Researcher: A histidine stands out at this site on a glyoxalase from Bacteroidota, lying against two tyrosines and a methionine of an 80-residue minibinder.

The target sequence is: MNDRPNDLLRIRPEIKKTKQFDSMSTEERFQNETLRPILKLQNPLLIAVFQRYIEMRKDVFFGLSVTKKLEYIEAALIKDQKFNNTIKGMVVGHFTISEYNAYTTNASALNKRIMTMVVKRIKDQVHLFEKSEKQAVISA

The starting binder is: MEEEEEEISEFILEVQFDDFEEAMDRYSRYVLRKLDKYLESGGSSEDAEKELERALEMFIAFLKRNPAKLKLFIIDIFFN

This is the structural model for those sequences.
């Protein structure tokens, strides 16, 4: 028997720094109970996907100043629509059907929230994006 | 809605503080790794020095982007 909803919920990391949620808006509840656990789960894949993204673009990213790297991250995730849709799919694909139904009632606002959270998460990990040794070996 | 976009409620700030602590741990380990590499060279490796400088710059930029969470982190360390 396929138990997708329970399996998806089981693999998510626990987040225990919160008090009661009954004072939060519906959007804030969805962010904290659905989006944040999924983004923590997906973090290694998000890093790998962004690393690939910048490598496919002639390594321009790696030579940028820290300020320009942060601007690049935001532009890639917000303005490149194909990449934006890929990232949203990586998150939405981890919704239970119940979560997806809740999401569709406010999809425009929640899509913006997803991308804001991803942008901040990638920016806060900018130190992880170093030029691959595979590229250096190949060119040598 | 408008008040929430720029003013982080106490609840949202508390929820996001866990992510800040994880980032602090990752940055400190990253900076220490670059420092160790530089010191292993006897301070003579231009590449290791450049890597350390870049790591410090990134860490400082991270702290500047998170002033409220940094304040809470400092208070938590010194008063709890």
């Amino acid at each position: 028997m396929n138990d997708r909803p329970n399996d998806l919920l089981r693999i998510r990391p626990e987040i225990k720094k919160t008090k009661q949620f009954d004072s939060m808006s519906t959007e804030e509840r969805f962010q904290n109970e659905t989006l944040r656990p999924i983004l923590k789960l997906q973090n290694p894949l998000l890093i790998a996907v962004f690393q690939r993204y910048i490598e496919m673009r002639k390594d321009v990213f790696f030579g940028l100043s820290v300020t320009k790297k942060l601007e690049y991250i935001e532009a890639a995730l917000i303005k490149d629509q194909k990449f934006n849709n890929t990232i949203k799919g990586m998150v939405v694909g981890h919704f239970t059907i119940s979560e997806y139904n809740a999401y569709t009632t406010n999809a425009s606002a929640l899509n913006k929230r997803i991308m804001t959270m991803v942008v901040k998460r990638i920016k806060d990990q900018v130190h992880l994006f170093e030029k691959s040794e595979k590229q250096a070996v190949i060119s040598a | 809605m408008e008040e929430e976009e720029e003013e982080i409620s106490e609840f949202i700030l508390e929820v996001q503080f866990d992510d800040f602590e994880e980032a602090m741990d990752r940055y400190s380990r990253y900076v220490l790794r670059k420092l160790d590499k530089y010191l292993e060279s006897g301070g003579s490796s231009e590449d290791a020095e450049k890597e350390l400088e870049r790591a410090l710059e990134m860490f400082i930029a991270f702290l500047k982007r998170n002033p409220a969470k940094l304040k809470l982190f400092i208070i938590d360390i010194f008063f709890n």

How do they meet?

Modeller: All structures here are computed, and each substitution's effect is inferred from the predicted interface, not measured. On binder helix 1, Phe11 rests against target Phe21, Met24 and Asn32, while binder Asp18, Asp19 and Glu22 pair with the target's Arg36 and Lys40 patch. Binder Tyr27, Tyr30 and Met58 surround the target histidine, His127.

Researcher: What do Glu14→Arg and Tyr30→Gln do in binder helix 1?

Modeller: The predicted effect is negative. Glu14 originally pairs with target Lys19, and Tyr30 touches target His127 and hydrogen-bonds to Glu130. Arginine may repel the lysine and glutamine lacks the ring, but the design has no reliable placement to show either effect.

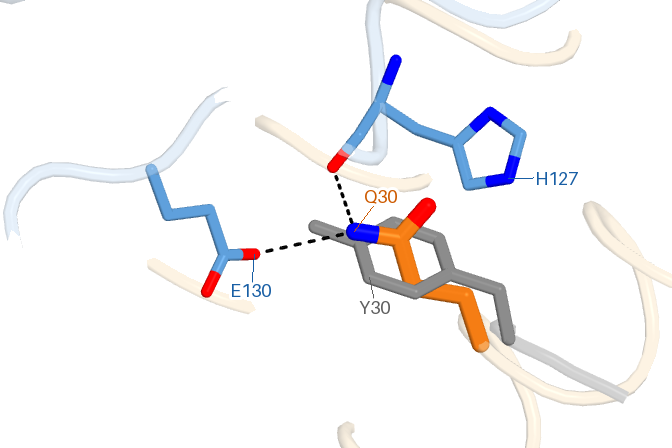
Tyr30→Gln near target His127 and Glu130, with the old side chain gray, the new one orange and target residues blue. Here and below, any dashes link polar atoms that lie close in one sampled model; the text counts only contacts that most of the models share.

Researcher: And Glu4→Asp, Phe11→Tyr, Gln16→Asn and Tyr30→His?

Modeller: That design scores below the parent sequence, and its position is uncertain. Binder Glu4, in a loop, and Gln16 have little contact to lose. A hydroxyl may suit Phe11's largely nonpolar patch poorly, or histidine may miss Tyr30's hydrogen bond.

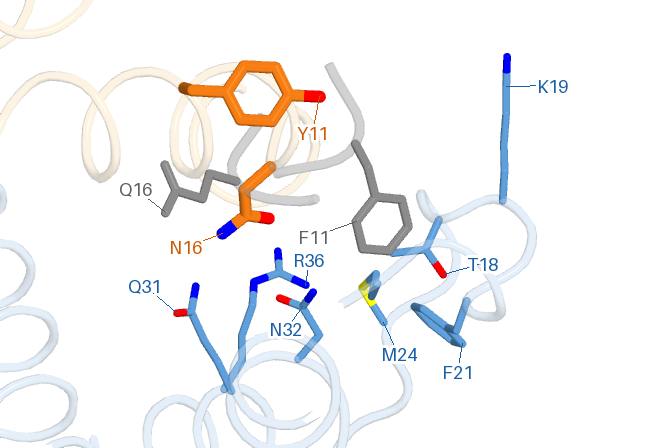
Phe11→Tyr and Gln16→Asn overlaid on the parent pose, with target Phe21, Met24, Gln31 and Asn32.

Researcher: What about Phe62→Asp alone, in helix 2?

Modeller: It is predicted to destabilize the complex greatly. The original ring lies against target Asp124, so the substitution probably both removes packing and brings two negative charges together. No dependable arrangement emerges.

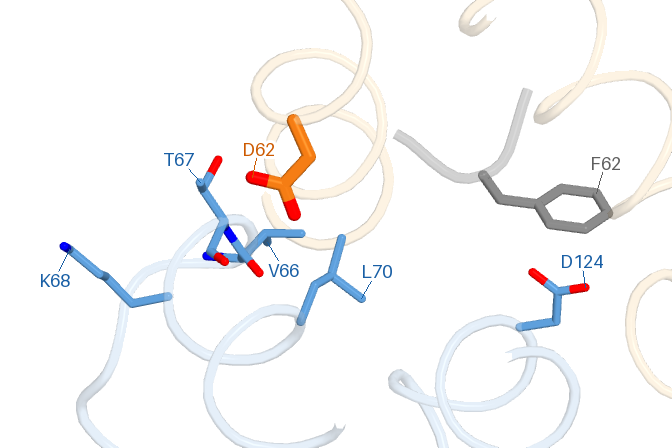
Phe62→Asp overlaid on the parent pose, with target Val66, Leu70 and Asp124.

Researcher: How do Asp18→Ala, Asp19→Tyr, Lys34→Arg and Phe62→Tyr fare?

Modeller: They score below the parent sequence, with the new contacts unresolved. Removing both aspartates that pair with target Arg36 is a plausible cost, though the milder changes facing target Glu130 and Asp124 could contribute.

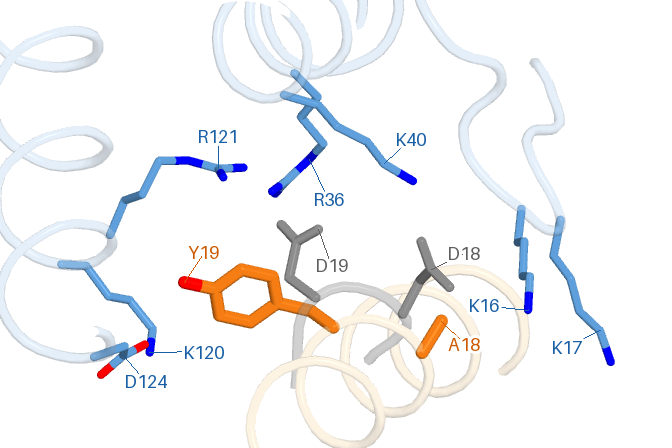
Asp18→Ala and Asp19→Tyr with target Arg36, Lys40 and Arg121.

Researcher: What happens with Tyr27→Leu in helix 1?

Modeller: The predicted effect is positive, and this becomes the parent sequence. Leucine still sits against target His127, suggesting that an aromatic ring is unnecessary here. Elsewhere, binder Lys34 loses its salt bridge to target Glu130, and binder Arg26 approaches the like charge of target Arg121, so the contacts do not explain the gain.

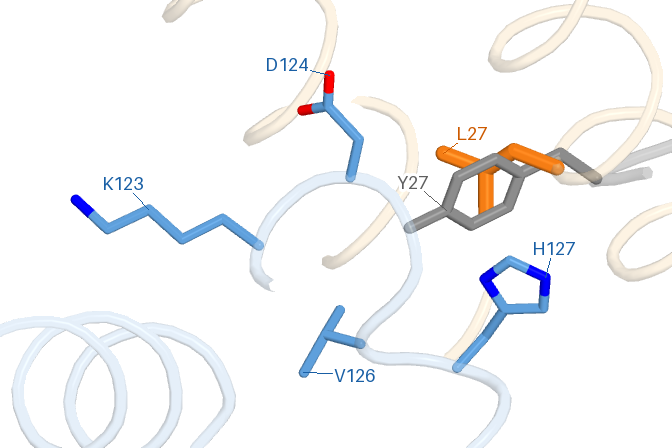
Tyr27→Leu with target Asp124, Val126 and His127.

Researcher: From there, what about Glu14→Arg, Ala23→Gln, Leu27→Phe and Tyr30→Phe?

Modeller: The design scores about level with the parent sequence, which stays. Both phenylalanines touch target His127, although the hydrogen bond to target Glu130 goes. Binder position 23 moves from target Asp124 to Gln125, position 14 has no steady partner either way, and binder Arg26 leaves target Arg121. Gains and losses may cancel.

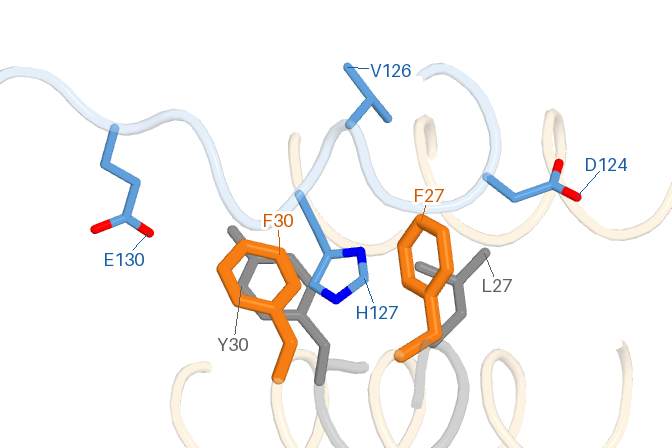
Tyr30→Phe and Leu27→Phe with target His127 and Glu130.

Researcher: And Glu22→Asp with Glu57→Gln?

Modeller: The predicted effect is strongly negative, leaving no trustworthy placement. Aspartate keeps Glu22's charge but may be too short to reach target Lys40. Glu57, against target Val66 from binder helix 2, loses its charge, so either could be responsible.

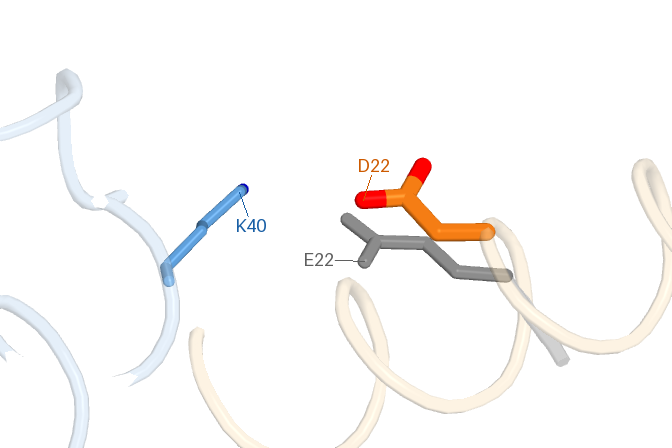
Glu22→Asp with target Lys40.

Researcher: What comes of Asp18→Tyr and Tyr30→His?

Modeller: Together they score far below the parent sequence. Tyrosine cannot replace Asp18's salt bridges to target Arg36 and Lys40, and histidine may fit target His127 and Glu130 less well. The new geometry is too uncertain to tell.

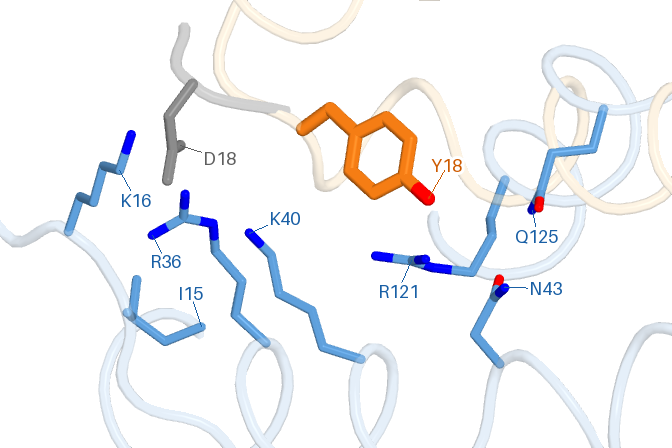
Asp18→Tyr overlaid on the parent pose, with target Arg36 and Lys40.

Researcher: What does Glu14→Gln do alone?

Modeller: It is predicted to destabilize the complex severely, with no settled pose. Binder Glu14 has no lasting partner in the parent sequence, so contacts offer no explanation.

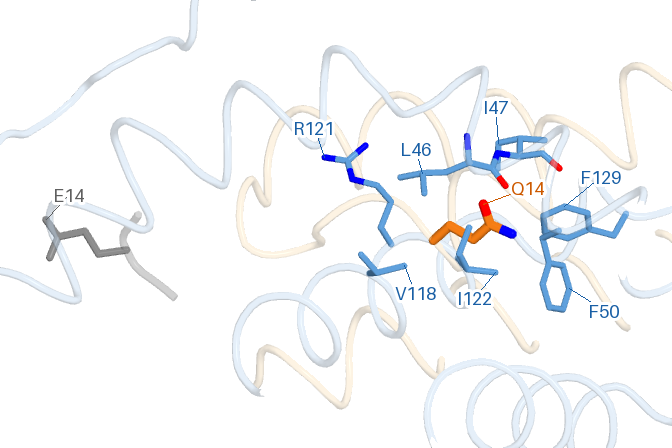
Glu14→Gln overlaid on the parent pose, with target Leu46, Phe50 and Arg121.

Researcher: How about Phe62→Gln with Asn66→Ser, in the loop after helix 2?

Modeller: The pair has a large negative predicted effect, and the binder's placement becomes doubtful. Glutamine gives up the ring against target Asp124, while serine may be too short to keep Asn66's hydrogen bond to target Lys120. Their costs cannot be separated.

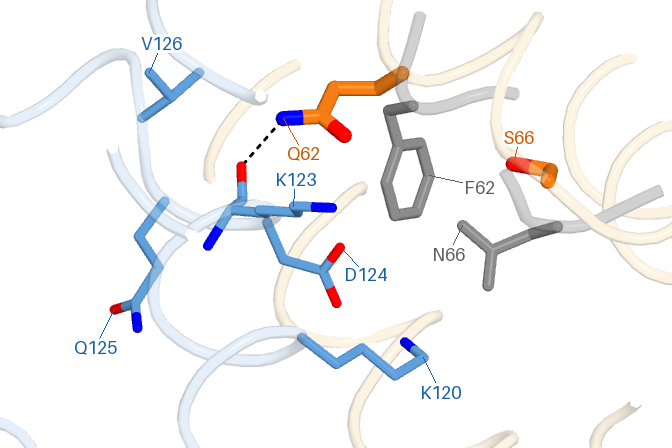
Phe62→Gln and Asn66→Ser with target Lys120, Lys123 and Asp124.

Researcher: And Gln16→Thr?

Modeller: It scores far below the parent sequence and cannot be placed reliably. Binder Gln16 lacks a steady partner, so no lost contact accounts for this. Threonine branches close to the backbone and might disturb helix 1.

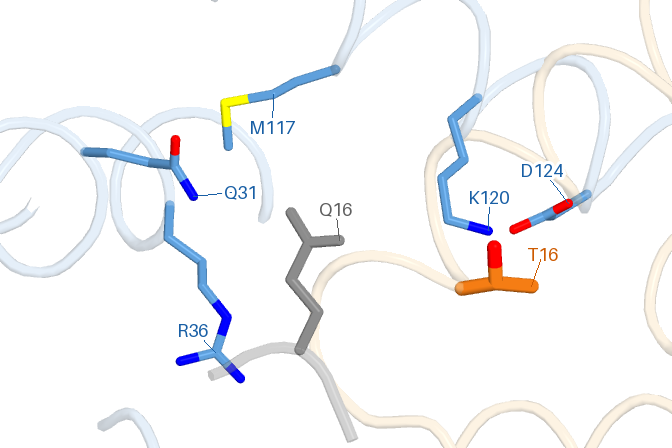
Gln16→Thr overlaid on the parent pose, with target Gln31, Arg36 and Lys120.

Researcher: What follows from Glu14→Leu and Arg26→Ile, both in helix 1?

Modeller: A sharp destabilization is predicted, without a clear arrangement. Isoleucine removes a positive charge near target Arg121, which looks helpful, but may sacrifice Arg26's packing against target Gln125. The substitution at position 14 could equally be responsible.

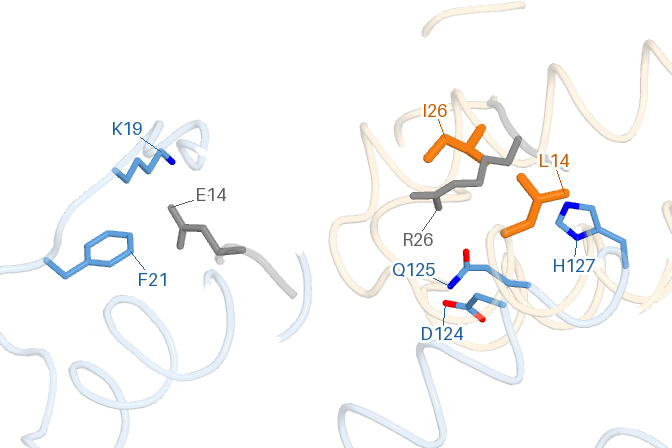
Arg26→Ile and Glu14→Leu overlaid on the parent pose, with target Lys19, Phe21, Gln125 and His127.

Researcher: And Glu14→Leu with Asp18→Tyr, Lys34→Asn and Phe62→Gln?

Modeller: This design scores far below the parent sequence, its contacts undetermined. Binder Lys34 only grazes target Glu130, so likelier costs are losing Asp18's salt bridges, Phe62's ring or Glu14.

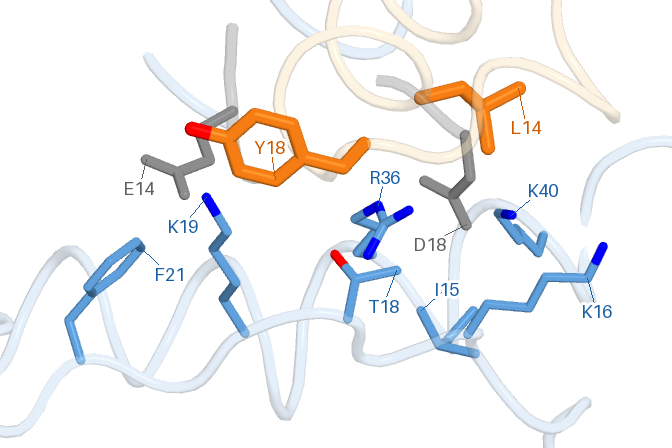
Asp18→Tyr and Glu14→Leu overlaid on the parent pose, with target Lys19, Arg36 and Lys40.

Researcher: How do Asp18→Phe and Leu27→Ile fare?

Modeller: Their predicted effect is negative. Isoleucine keeps the contact with target His127, and binder Arg26 gains a hydrogen bond to target Gln125. But phenylalanine merely brushes target Arg36, where aspartate pairs with both Arg36 and Lys40, and that probably explains the decline.

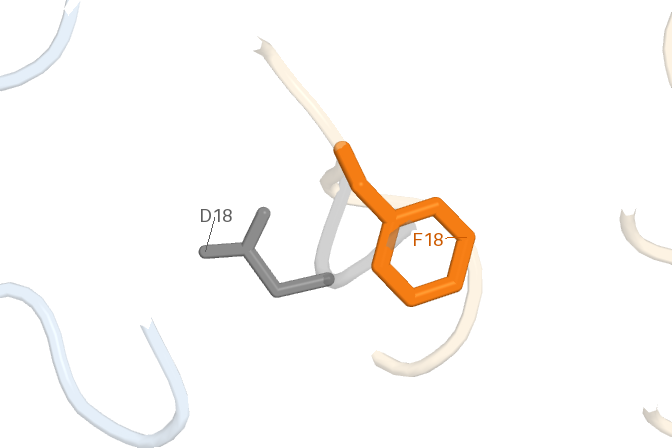
Asp18→Phe with the old binder overlaid on the new pose and no target residue near enough to draw.

Researcher: What about Glu10→Pro in helix 1?

Modeller: It scores above the parent sequence and replaces it. Neither side chain holds a target contact here, but binder Ile12 now rests against target Glu28. Proline restricts the backbone and, early in the helix, may help position it, an indirect effect.

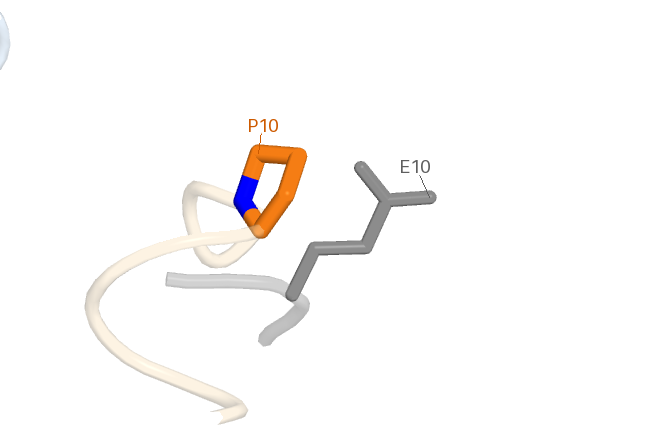
Glu10→Pro with the old binder overlaid on the new pose and no target residue within drawing range.

Researcher: And Ala23→Asn with Arg26→Ser?

Modeller: They are predicted to stabilize the complex, and both carry forward. Ala23's packing on target Asp124 gives way to glancing contacts with Asp124 and Gln125. Serine hydrogen-bonds to target His127, replacing an arginine beside target Gln125 and Arg121. The binder shifts: its Asp19 trades target Lys40 for Arg121, its Asp18 pairs with Lys40, and its Lys34 regains target Glu130. Relieved repulsion may permit this, though neither substitution is isolated.

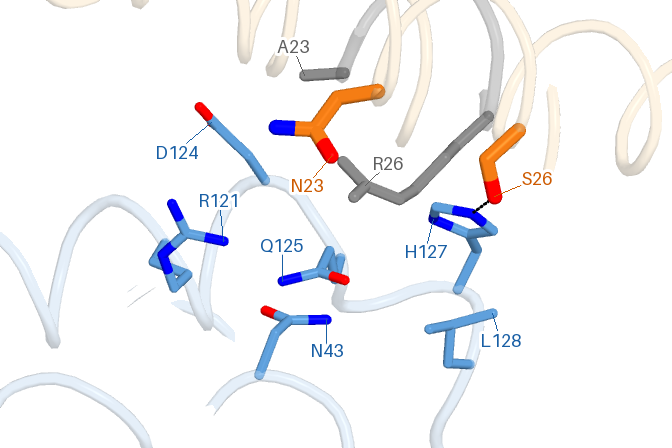
Arg26→Ser and Ala23→Asn with target Arg121, Asp124, Gln125 and His127.

Researcher: What do Glu4→Asn, Gln16→Asp, Leu27→His and Arg54→Leu do?

Modeller: The predicted effect is positive, and all four are kept. Where Gln16 only skims target Arg36 and Lys120, aspartate forms a salt bridge with Arg36. Binder His27 retains the packing on target His127 and adds hydrogen bonds to it and to the backbone of target Asp124. Binder position 4 stays free, and position 54, in helix 2, stays marginal. Binder Asp19 also regains target Lys40, and binder Met58 reaches target Lys69. The new polar contacts plausibly help, but the credit belongs to the group.

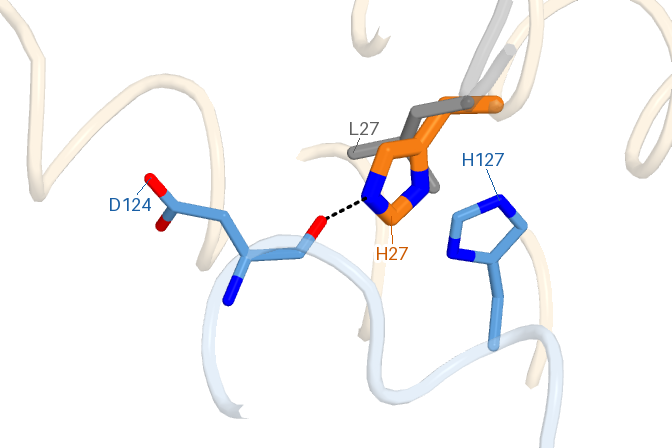
Leu27→His with target Asp124 and His127.

Researcher: Which design comes out best overall?

Modeller: That one, which scores far above the start and has a confidently predicted interface. It carries Glu4→Asn, Glu10→Pro, Gln16→Asp, Ala23→Asn, Arg26→Ser, Tyr27→His and Arg54→Leu.

Its sequence is: MEENEEEISPFILEVDFDDFEENMDSHSRYVLRKLDKYLESGGSSEDAEKELELALEMFIAFLKRNPAKLKLFIIDIFFN

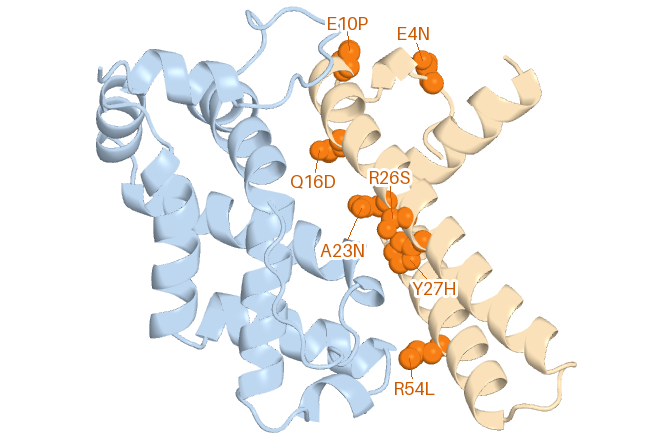
The whole final complex, with the target pale blue, the binder pale orange and side chains that differ from the start as orange spheres.

Researcher: So what does this target want from a binder?

Modeller: The predictions favor an acidic face on helix 1, with binder Asp16, Asp19 and Glu22 meeting the basic patch of target Arg36, Lys40 and Arg121. Around target His127 they favor packing combined with hydrogen bonds, supplied by binder Ser26, His27, Tyr30 and Met58, with Tyr30 and Lys34 also engaging target Glu130. Binder Phe11 covers target Phe21 and Met24, binder Phe62 and Arg65 meet target Asp124, and binder Asn66 hydrogen-bonds to target Lys120.

On the binder, they disfavor aspartate at 62, threonine at 16 and glutamine at 14, each costly alone. Every design replacing Asp18 also scores lower, though always alongside other substitutions. Even a position without steady contacts may be sensitive to change.